The target is a bacterial DUF4143 domain-containing protein, or possibly one domain of it: MVNFILENAEGKVVGIEVKASSTVTGRDFKGLHALSEAIGKRFHRGIVLYTGTENIPFGKYLHALPVSYLWTYGTKKQNRK

The starting binder is a nanobody (VHH): EVQLVESGGGLVQPGGSLRLSCVGSGRISFIISYGWYRQAPGQEPEFLARIVLKAFTKYADSVKGRFTISRDLAKSTVYLQMDYLKPEDTAVYYCNALDILPLRDAWGQGTQVTVSS

Predicted structure:
């Protein structure tokens, strides 16, 4: 089951699953595949957020990303000063 | 590429309040989190608050209880409500947005907040 949906101004959708594990398999994307089938052309990407450290592609439109990125990406000092 | 515009800064007396806004715009963006940071002259940049997905928040200890981050789920807008302001809150305030696709962040130009009697 997809935990979160992001939609942009053009109506495109990113589905997001959250997994409390440092490993991912193709099975972890089952809900994202179902979302893709349900919304067709509006589906843009599917993401599993997990506790591992690597960005792992699971095909052209599916990605596993570290959940820590949401909290730490862009938290360092601003470079433009 | 997302563009961010901060507003709501200005001059306020100690003990006062300000609400900063950060409006995101741009072609195709999937902003998954927003953050607020500040930098005073001669100081290191300081993390203040971040909101992830719909409502998961984190605050720096220096502002807990005084600052509140929120977002408008229907708009690409994030807010920083700043209460009980002190002279040491004087700084340029920046918003940051993390776009998930591509995975990159964007920064606003900053808005000045000055707390002075």
């Amino acid at each position: 089951m997809v935990n979160f949906i992001l939609e942009n101004a053009e109506g495109k959708v990113v589905g997001i699953e959250v997994k409390a594990s440092s490993t991912v398999t193709g099975r972890d994307f089952k809900g994202l595949h179902a979302l893709s089938e349900a919304i067709g052309k509006r589906f843009h990407r599917g993401i599993v957020l997990y506790t591992g450290t690597e960005n792992i592609p699971f095909g052209k439109y599916l990605h596993a990303l570290p959940v820590s990125y949401l909290w730490t990406y862009g938290t360092k000092k601003q470079n433009r000063k | 590429e997302v563009q961010l515009v901060e507003s709501g800064g200005g001059l306020v007396q100690p003990g006062g309040s300000l609400r900063l806004s950060c409006v995101g715009s741009g072609r195709i963006s999937f902003i998954i989190s927003y953050g607020w940071y500040r930098q005073a002259p001669g100081q290191e940049p300081e993390f203040l608050a971040r909101i992830v997905l719909k409502a998961f928040t984190k605050y720096a200890d220096s502002v807990k209880g005084r600052f509140t981050i929120s977002r408008d789920l229907a708009k690409s807008t994030v807010y920083l409500q700043m209460d009980y302001l002190k002279p040491e809150d004087t700084a340029v305030y920046y918003c940051n947005a993390l776009d998930i696709l591509p995975l990159r962040d964007a920064w606003g130009q900053g808005t000045q907040v000055t707390v002075s009697s």

Residues are numbered sequentially along each chain, not by an antibody scheme. Every structure and binding outcome here is a computer prediction, and none has been measured.

The site combines target strands, which present F4, L6, V14, I16 and L65, with a helical stretch of Y69, L70 and W71 and a loop containing Y73. In the starting model, the binder's CDR1 lays F30 and I32 against the strands, while its S33 hydrogen bonds to the backbone of target L70. CDR2 gathers around target F4 and W71. CDR3 reaches from target R45 to Y73, and the framework meets the target's C-terminal tail. Each variant is made from the best design so far, the incumbent, and judged against it.

L101F is a better predicted binder than the starting design. In CDR3, the leucine rests against target R45, and the phenylalanine keeps that contact while also reaching target H63. A broad, flat ring plausibly covers the arginine and histidine side chains better than leucine can. This variant becomes the incumbent.

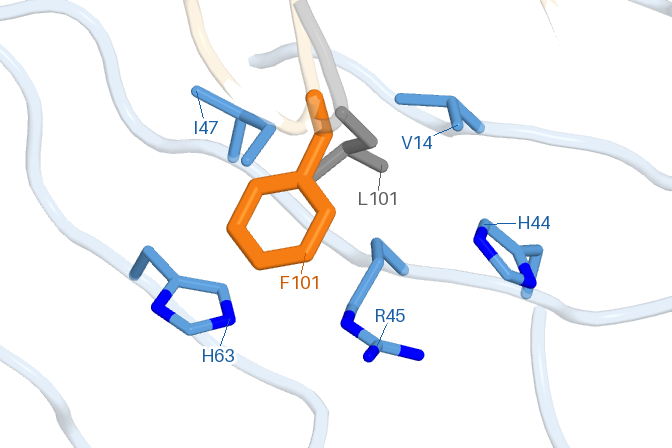
L101F beside target V14, H44, R45, I47 and H63, with the old side chain in gray, the new one in orange and target residues in blue. In every panel, a dashed line is a polar contact in that particular model; the text goes by what most predictions agree on, which may be fewer bonds.

K58R leaves predicted affinity about the same. Either side chain at this CDR2 position lies against target W71, and elsewhere binder I100 picks up target I47. Lysine and arginine both offer a long chain and a positive charge to the indole ring, which may make them interchangeable here. The incumbent keeps K58.

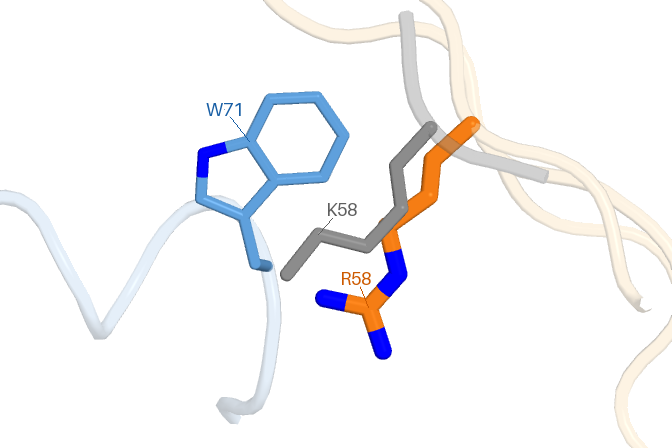
K58R next to target W71.

With S29F, predicted affinity decreases sharply. The CDR1 serine only grazes target N8, and the variant cannot be placed reliably on the target, so the contacts do not explain the loss. One possibility is that a bulky ring disturbs the loop that presents the neighbouring binder residue, F30. The swap is dropped.

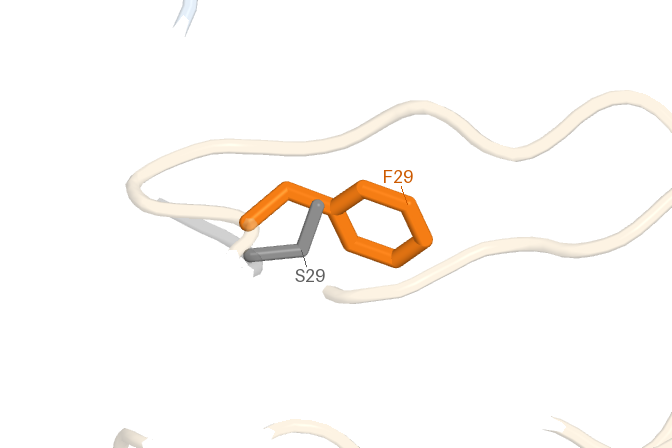
S29F, with no target residue close enough to be drawn.

R50V is predicted to be tolerated, with no real gain. The CDR2 arginine leans on target W71, whereas valine only brushes target L70 and W71. Binder F47 takes up contact with W71 as binder V52 lets go, and binder S33 loses its hydrogen bond to target L70. These and other shifts appear to balance out, suggesting that the arginine is dispensable. The incumbent is unchanged.

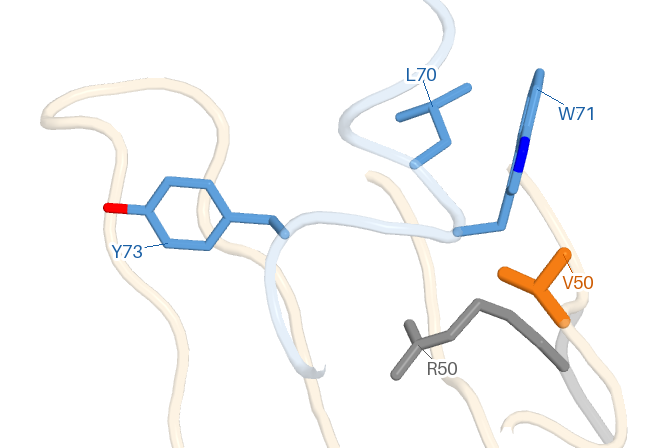
R50V with target L70, W71 and Y73.

T57I is neither a better nor a poorer predicted binder. Threonine and isoleucine both sit at the edge of contact with target W71. This CDR2 position probably engages the target too little for added hydrophobicity to matter, and the swap is not carried forward.

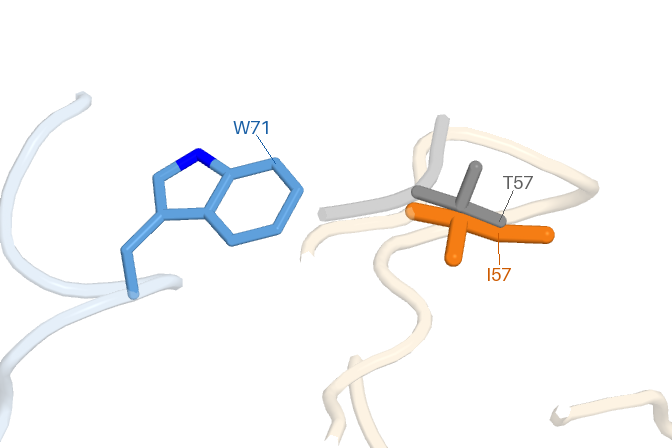
T57I and target W71.

L53S is predicted to be damaging. The CDR2 leucine sits against target F4, which the short, polar serine scarcely reaches. Its neighbours adjust: binder V52 moves from target W71 to F4, and binder R50 replaces S33 in bonding to the backbone of target L70. That apparently fails to make up for the lost nonpolar packing, so L53 stays.

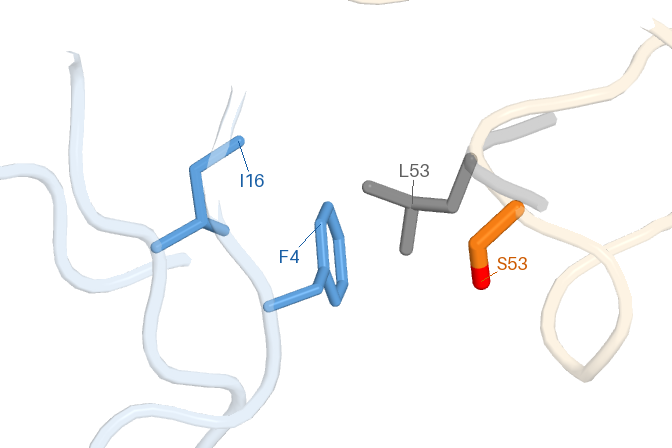
L53S near target F4 and I16.

F56P is a much poorer predicted binder. In the incumbent, this CDR2 phenylalanine touches target W71, but the variant yields no dependable complex to compare. Proline both removes the ring and restricts the backbone, and this swap alone cannot tell those effects apart. The incumbent stands.

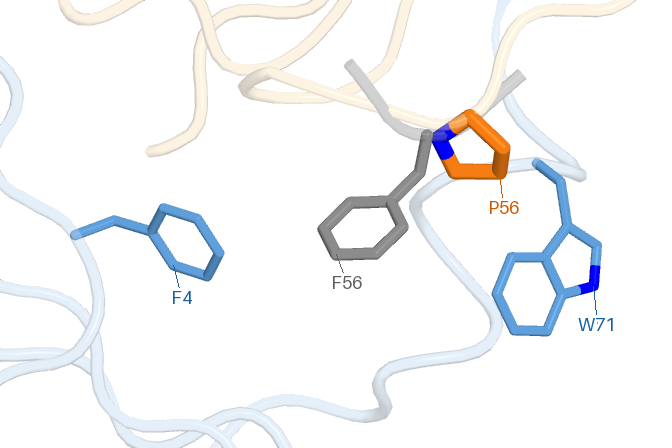
F56P alongside target F4 and W71.

Predicted affinity decreases steeply with F30H. The CDR1 phenylalanine nestles among target L6, E7, N8, K12, V13, V14 and H44, and with histidine the model finds no trustworthy binding arrangement. The smaller, more polar ring is probably a poor partner for the hydrocarbon side chains of target L6 and V14. The binder keeps F30.

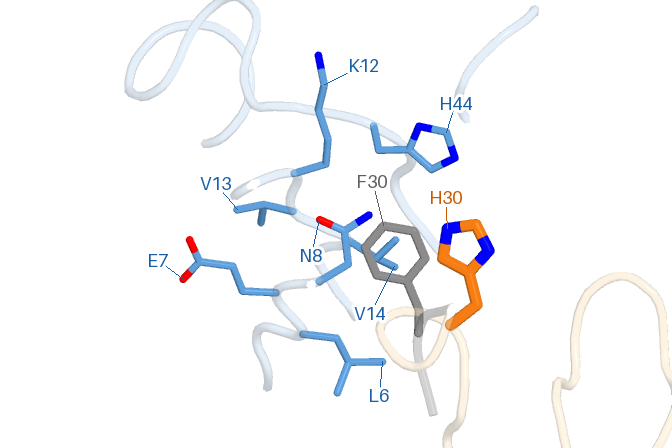
F30H, laid onto the earlier design's pose, among target L6, E7, N8, K12, V13, V14 and H44.

The double swap L98Y/I100L gives a poorer predicted binder. Within CDR3, tyrosine 98 adds target Y69 to the existing contacts with L70 and Y73, but position 100 goes from resting on target L65 to merely skimming it and its surroundings. Binder F101 spreads onto target V14, H44 and I47, while binder L103 leaves target Y73. The loop seems to settle less well despite its new contacts. Either swap could be responsible, and neither is kept.

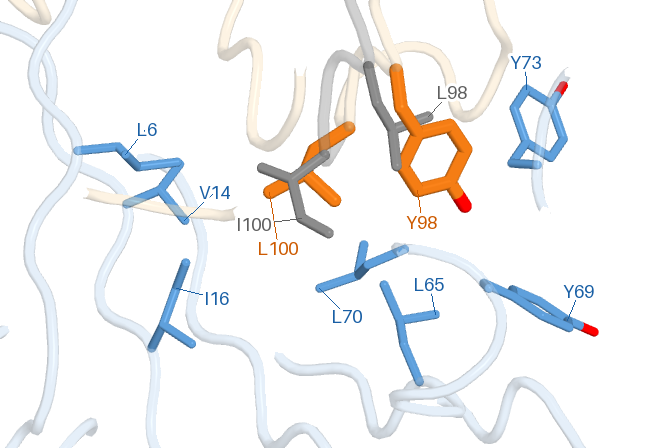
L98Y/I100L with target L6, V14, I16, L65, Y69, L70 and Y73.

F56S/D105S is predicted to be strongly advantageous. In CDR2, serine 56 still touches target W71. In CDR3, the aspartate lay against target Y73, whereas serine 105 hydrogen bonds to the backbone of target G74, as binder N96 now does too. Binder K54 and framework residue L73 also close onto target F4, though binder L98 loses target L70.

A small, neutral hydroxyl may approach the target's loop backbone more easily than a carboxylate, but the gain cannot be assigned to either swap alone. Position 56 evidently can do without a ring in this setting, which suggests that the trouble with F56P lies in the backbone. Both serines join F101 in the new incumbent.

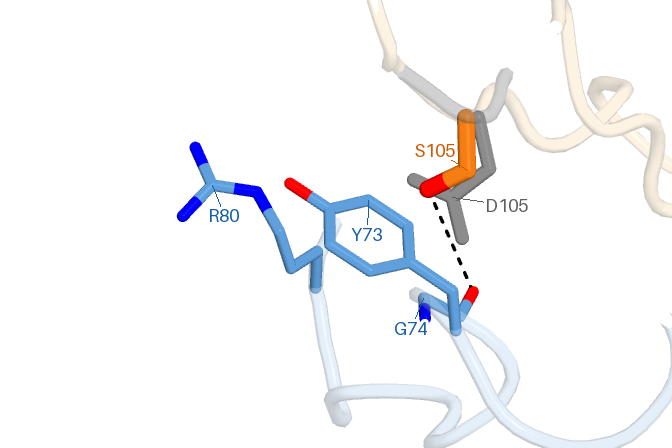
D105S beside target Y73, G74 and R80.

With L53I/L98I, predicted affinity decreases greatly. Both isoleucines keep the leucines' partners: target F4 and L70 for position 53, and target Y73 for position 98. Around them, however, binder K54 and L73 release target F4 and binder I32 loses target I16, although binder R50 gains a hydrogen bond to the backbone of target W71. Branching closer to the backbone may unsettle nearby packing even when side-chain size is unchanged. The pair is discarded.

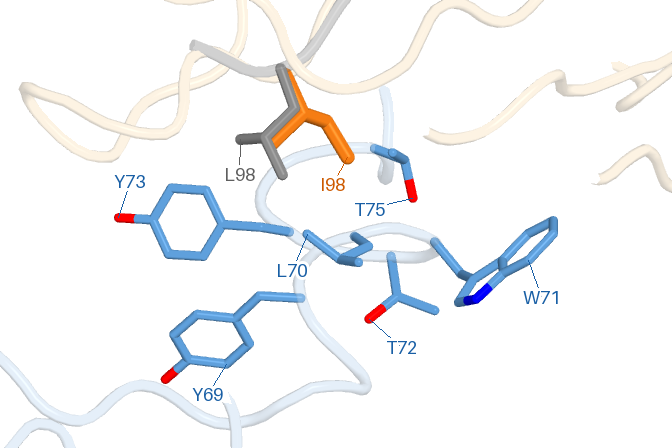
L98I with target Y69, L70, W71, T72, Y73 and T75.

V52I/L53I is a poorer predicted binder than the incumbent. The enlarged residue 52 still meets target L70 and W71, but residue 53 keeps only target F4, giving up L70. Along CDR2, K54 comes away from target F4, and S56 and K58 from target W71. Adjacent isoleucines may fit this loop awkwardly. L53I is shared with the previous variant, which makes it suspect without isolating it. Neither swap is adopted.

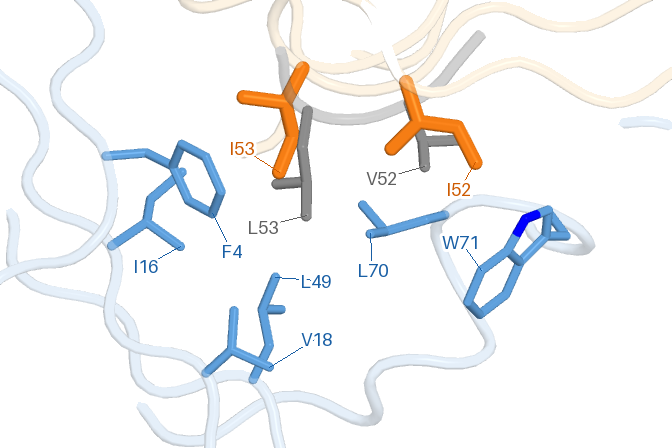
V52I/L53I among target F4, I16, V18, L49, L70 and W71.

S33V is predicted to be severely damaging. The CDR1 serine sits against target L70 and hydrogen bonds to its backbone, and the valine variant has no reliable modelled complex. Valine's side chain cannot make that bond, but R50V also loses it at no evident cost. Crowding by a branched, nonpolar group may therefore be part of the explanation. S33 is retained.

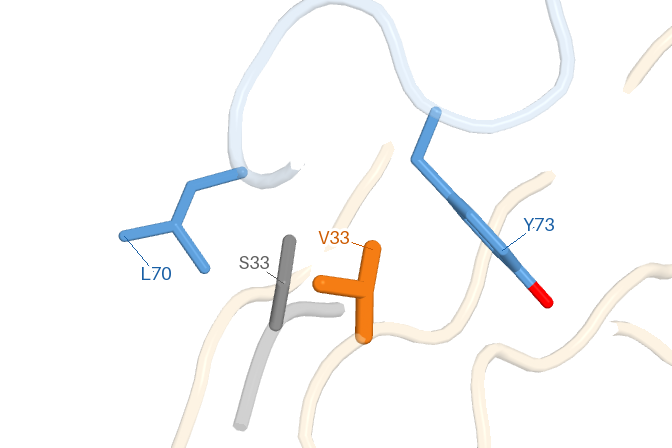
S33V next to target L70 and Y73.

R50Y/L53I makes a far poorer predicted binder. In CDR2, the tyrosine adds target L70 to the arginine's contact with W71, while residue 53 keeps target F4 and trades L70 for L6. Framework residues Y37 and F47 engage target W71, but binder V52 loses it, and binder S33 loses its bond to target L70. The interface seems to reorganize unfavorably around the helix, with the share of each swap unresolved. The incumbent holds.

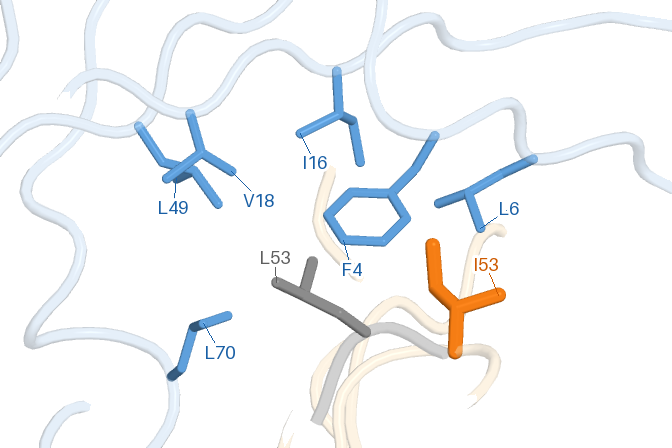
L53I with target F4, L6, I16, V18, L49 and L70.

For L98Y/L103F, predicted affinity decreases sharply. Both CDR3 leucines lie against target Y73, and L103 also meets target Y69. The variant cannot be positioned with confidence, so its contacts are unknown. Two added rings may be too bulky beside the target's tyrosines, a reading consistent with the earlier loss involving L98Y. Both leucines stay.

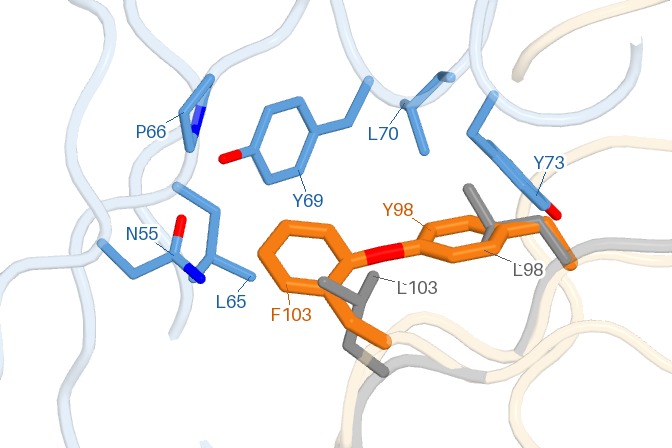
L98Y/L103F near target N55, L65, P66, Y69, L70 and Y73.

I100W/F101Q is predicted to be highly damaging. In the incumbent's CDR3, I100 fits against target I16 and L65, and F101 covers target R45 and H63. No credible complex emerges for the variant. Tryptophan may overfill the first site, and glutamine gives up the ring favored at the second, but either could dominate. The swaps are set aside.

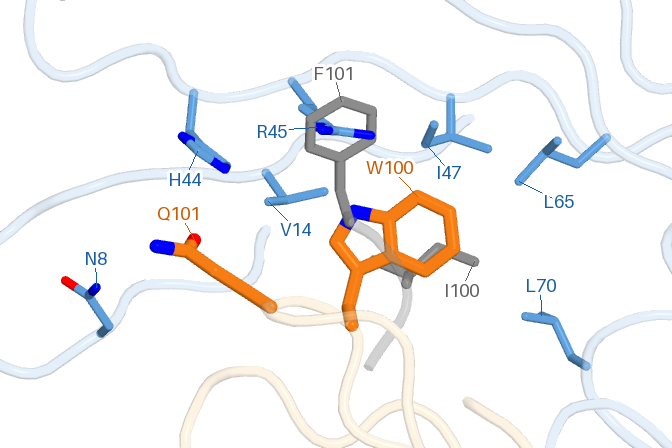
I100W/F101Q with target N8, V14, H44, R45, I47, L65 and L70.

F30Y/F101L is a poorer predicted binder. The CDR1 tyrosine occupies much the same site as phenylalanine and adds hydrogen bonds to target N8 and the backbone of target K12. In CDR3, the return to leucine keeps target R45 but exchanges H63 for H44, and binder I32 and I100 both lose target I16. Undoing the favorable L101F swap is a likely cause, though this pair does not separate the two. The incumbent remains.

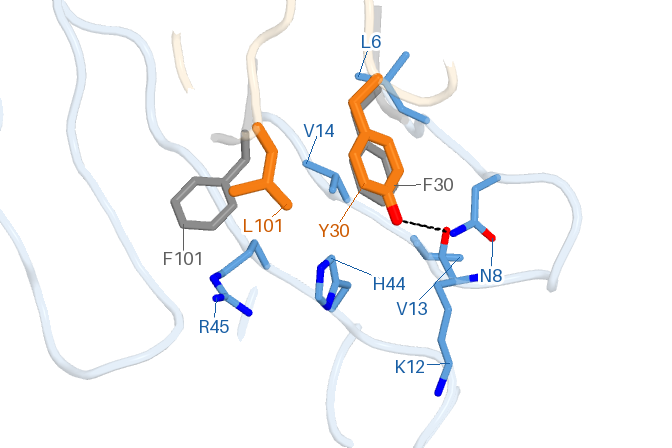
F30Y/F101L among target L6, N8, K12, V13, V14, H44 and R45.

K54T brings a large decrease in predicted affinity. Threonine at this CDR2 position still touches target F4, as lysine does, so the direct contact does not explain the result. The losses lie elsewhere: binder I32 parts from target L6 and I16, and binder L53 from target L70. A branched residue may shift the loop enough to loosen this hydrophobic packing. The lysine is kept.

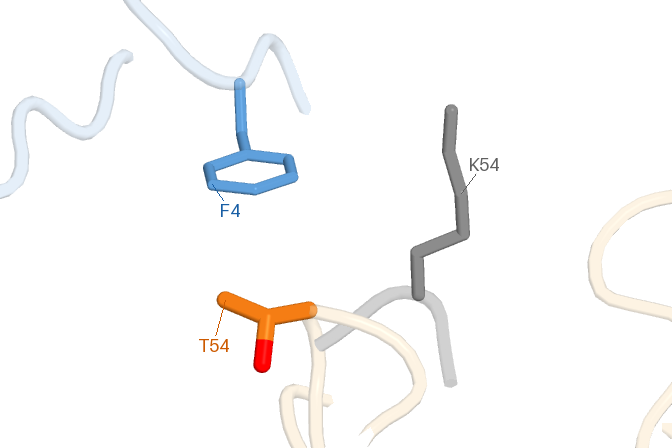
K54T beside target F4, with the old binder laid onto the new pose.

F30Y alone is predicted to be tolerated, with essentially no change. Tyrosine keeps the phenylalanine's contacts and hydrogen bonds to target N8 and H44, while binder L98 regains target L70. The new bonds may only repay the cost of taking a hydroxyl out of water. This result also points to F101L as the likelier source of the loss in F30Y/F101L. The incumbent keeps F30.

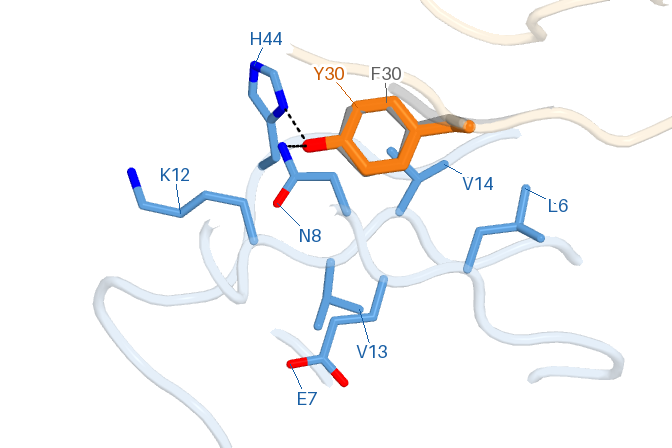
F30Y surrounded by target L6, E7, N8, K12, V13, V14 and H44.

The best design overall carries F56S/L101F/D105S. It is a far better predicted binder than the starting nanobody, although confidence in its modelled interface is only moderate.

Its sequence is: EVQLVESGGGLVQPGGSLRLSCVGSGRISFIISYGWYRQAPGQEPEFLARIVLKASTKYADSVKGRFTISRDLAKSTVYLQMDYLKPEDTAVYYCNALDIFPLRSAWGQGTQVTVSS

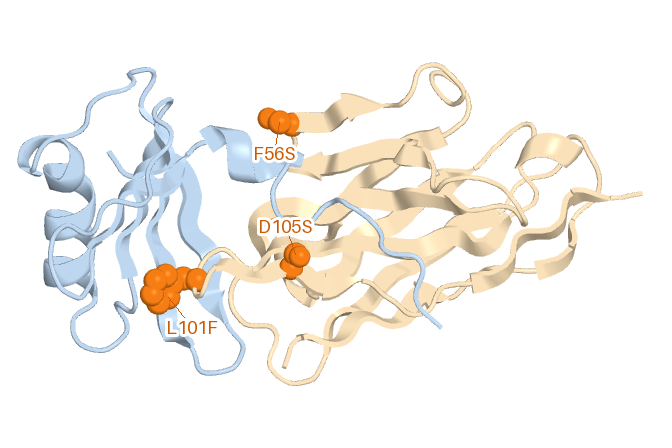
The whole final complex, with the target in pale blue, the binder in pale orange and the side chains changed by F56S/L101F/D105S as orange spheres.

For this target, the predictions favor closely fitted hydrophobic side chains over the strands and helix. Binder position 30 does well with phenylalanine or tyrosine against target L6, V14 and their neighbours, and position 101 prefers phenylalanine to leucine beside target R45 and H63. Binder I32, V52, L53 and I100 cover the nonpolar surface formed by target F4, L6, I16, L65, L70 and W71, while binder L98 and L103 meet target Y73. Lysine is preferred to threonine at binder position 54, beside target F4.

Where the binder meets the target's backbone, the predictions favor small polar groups: S33 at target L70, and N96 and S105 at target G74. The benefit of S105 is seen only together with S56, so the two are best carried as a pair. There is more latitude near target W71, where R50V, T57I and K58R are each tolerated without improving predicted affinity.

The predictions argue against phenylalanine at binder position 29, histidine at 30, valine at 33, serine at 53 and proline at 56. They also disfavor every tested combination that puts isoleucine at 53 or alters L98, I100 or L103, although those swaps are never isolated. Across these variants, extra bulk and extra contacts are unreliable guides, and the predictions favor additions that leave the existing hydrophobic fit largely intact.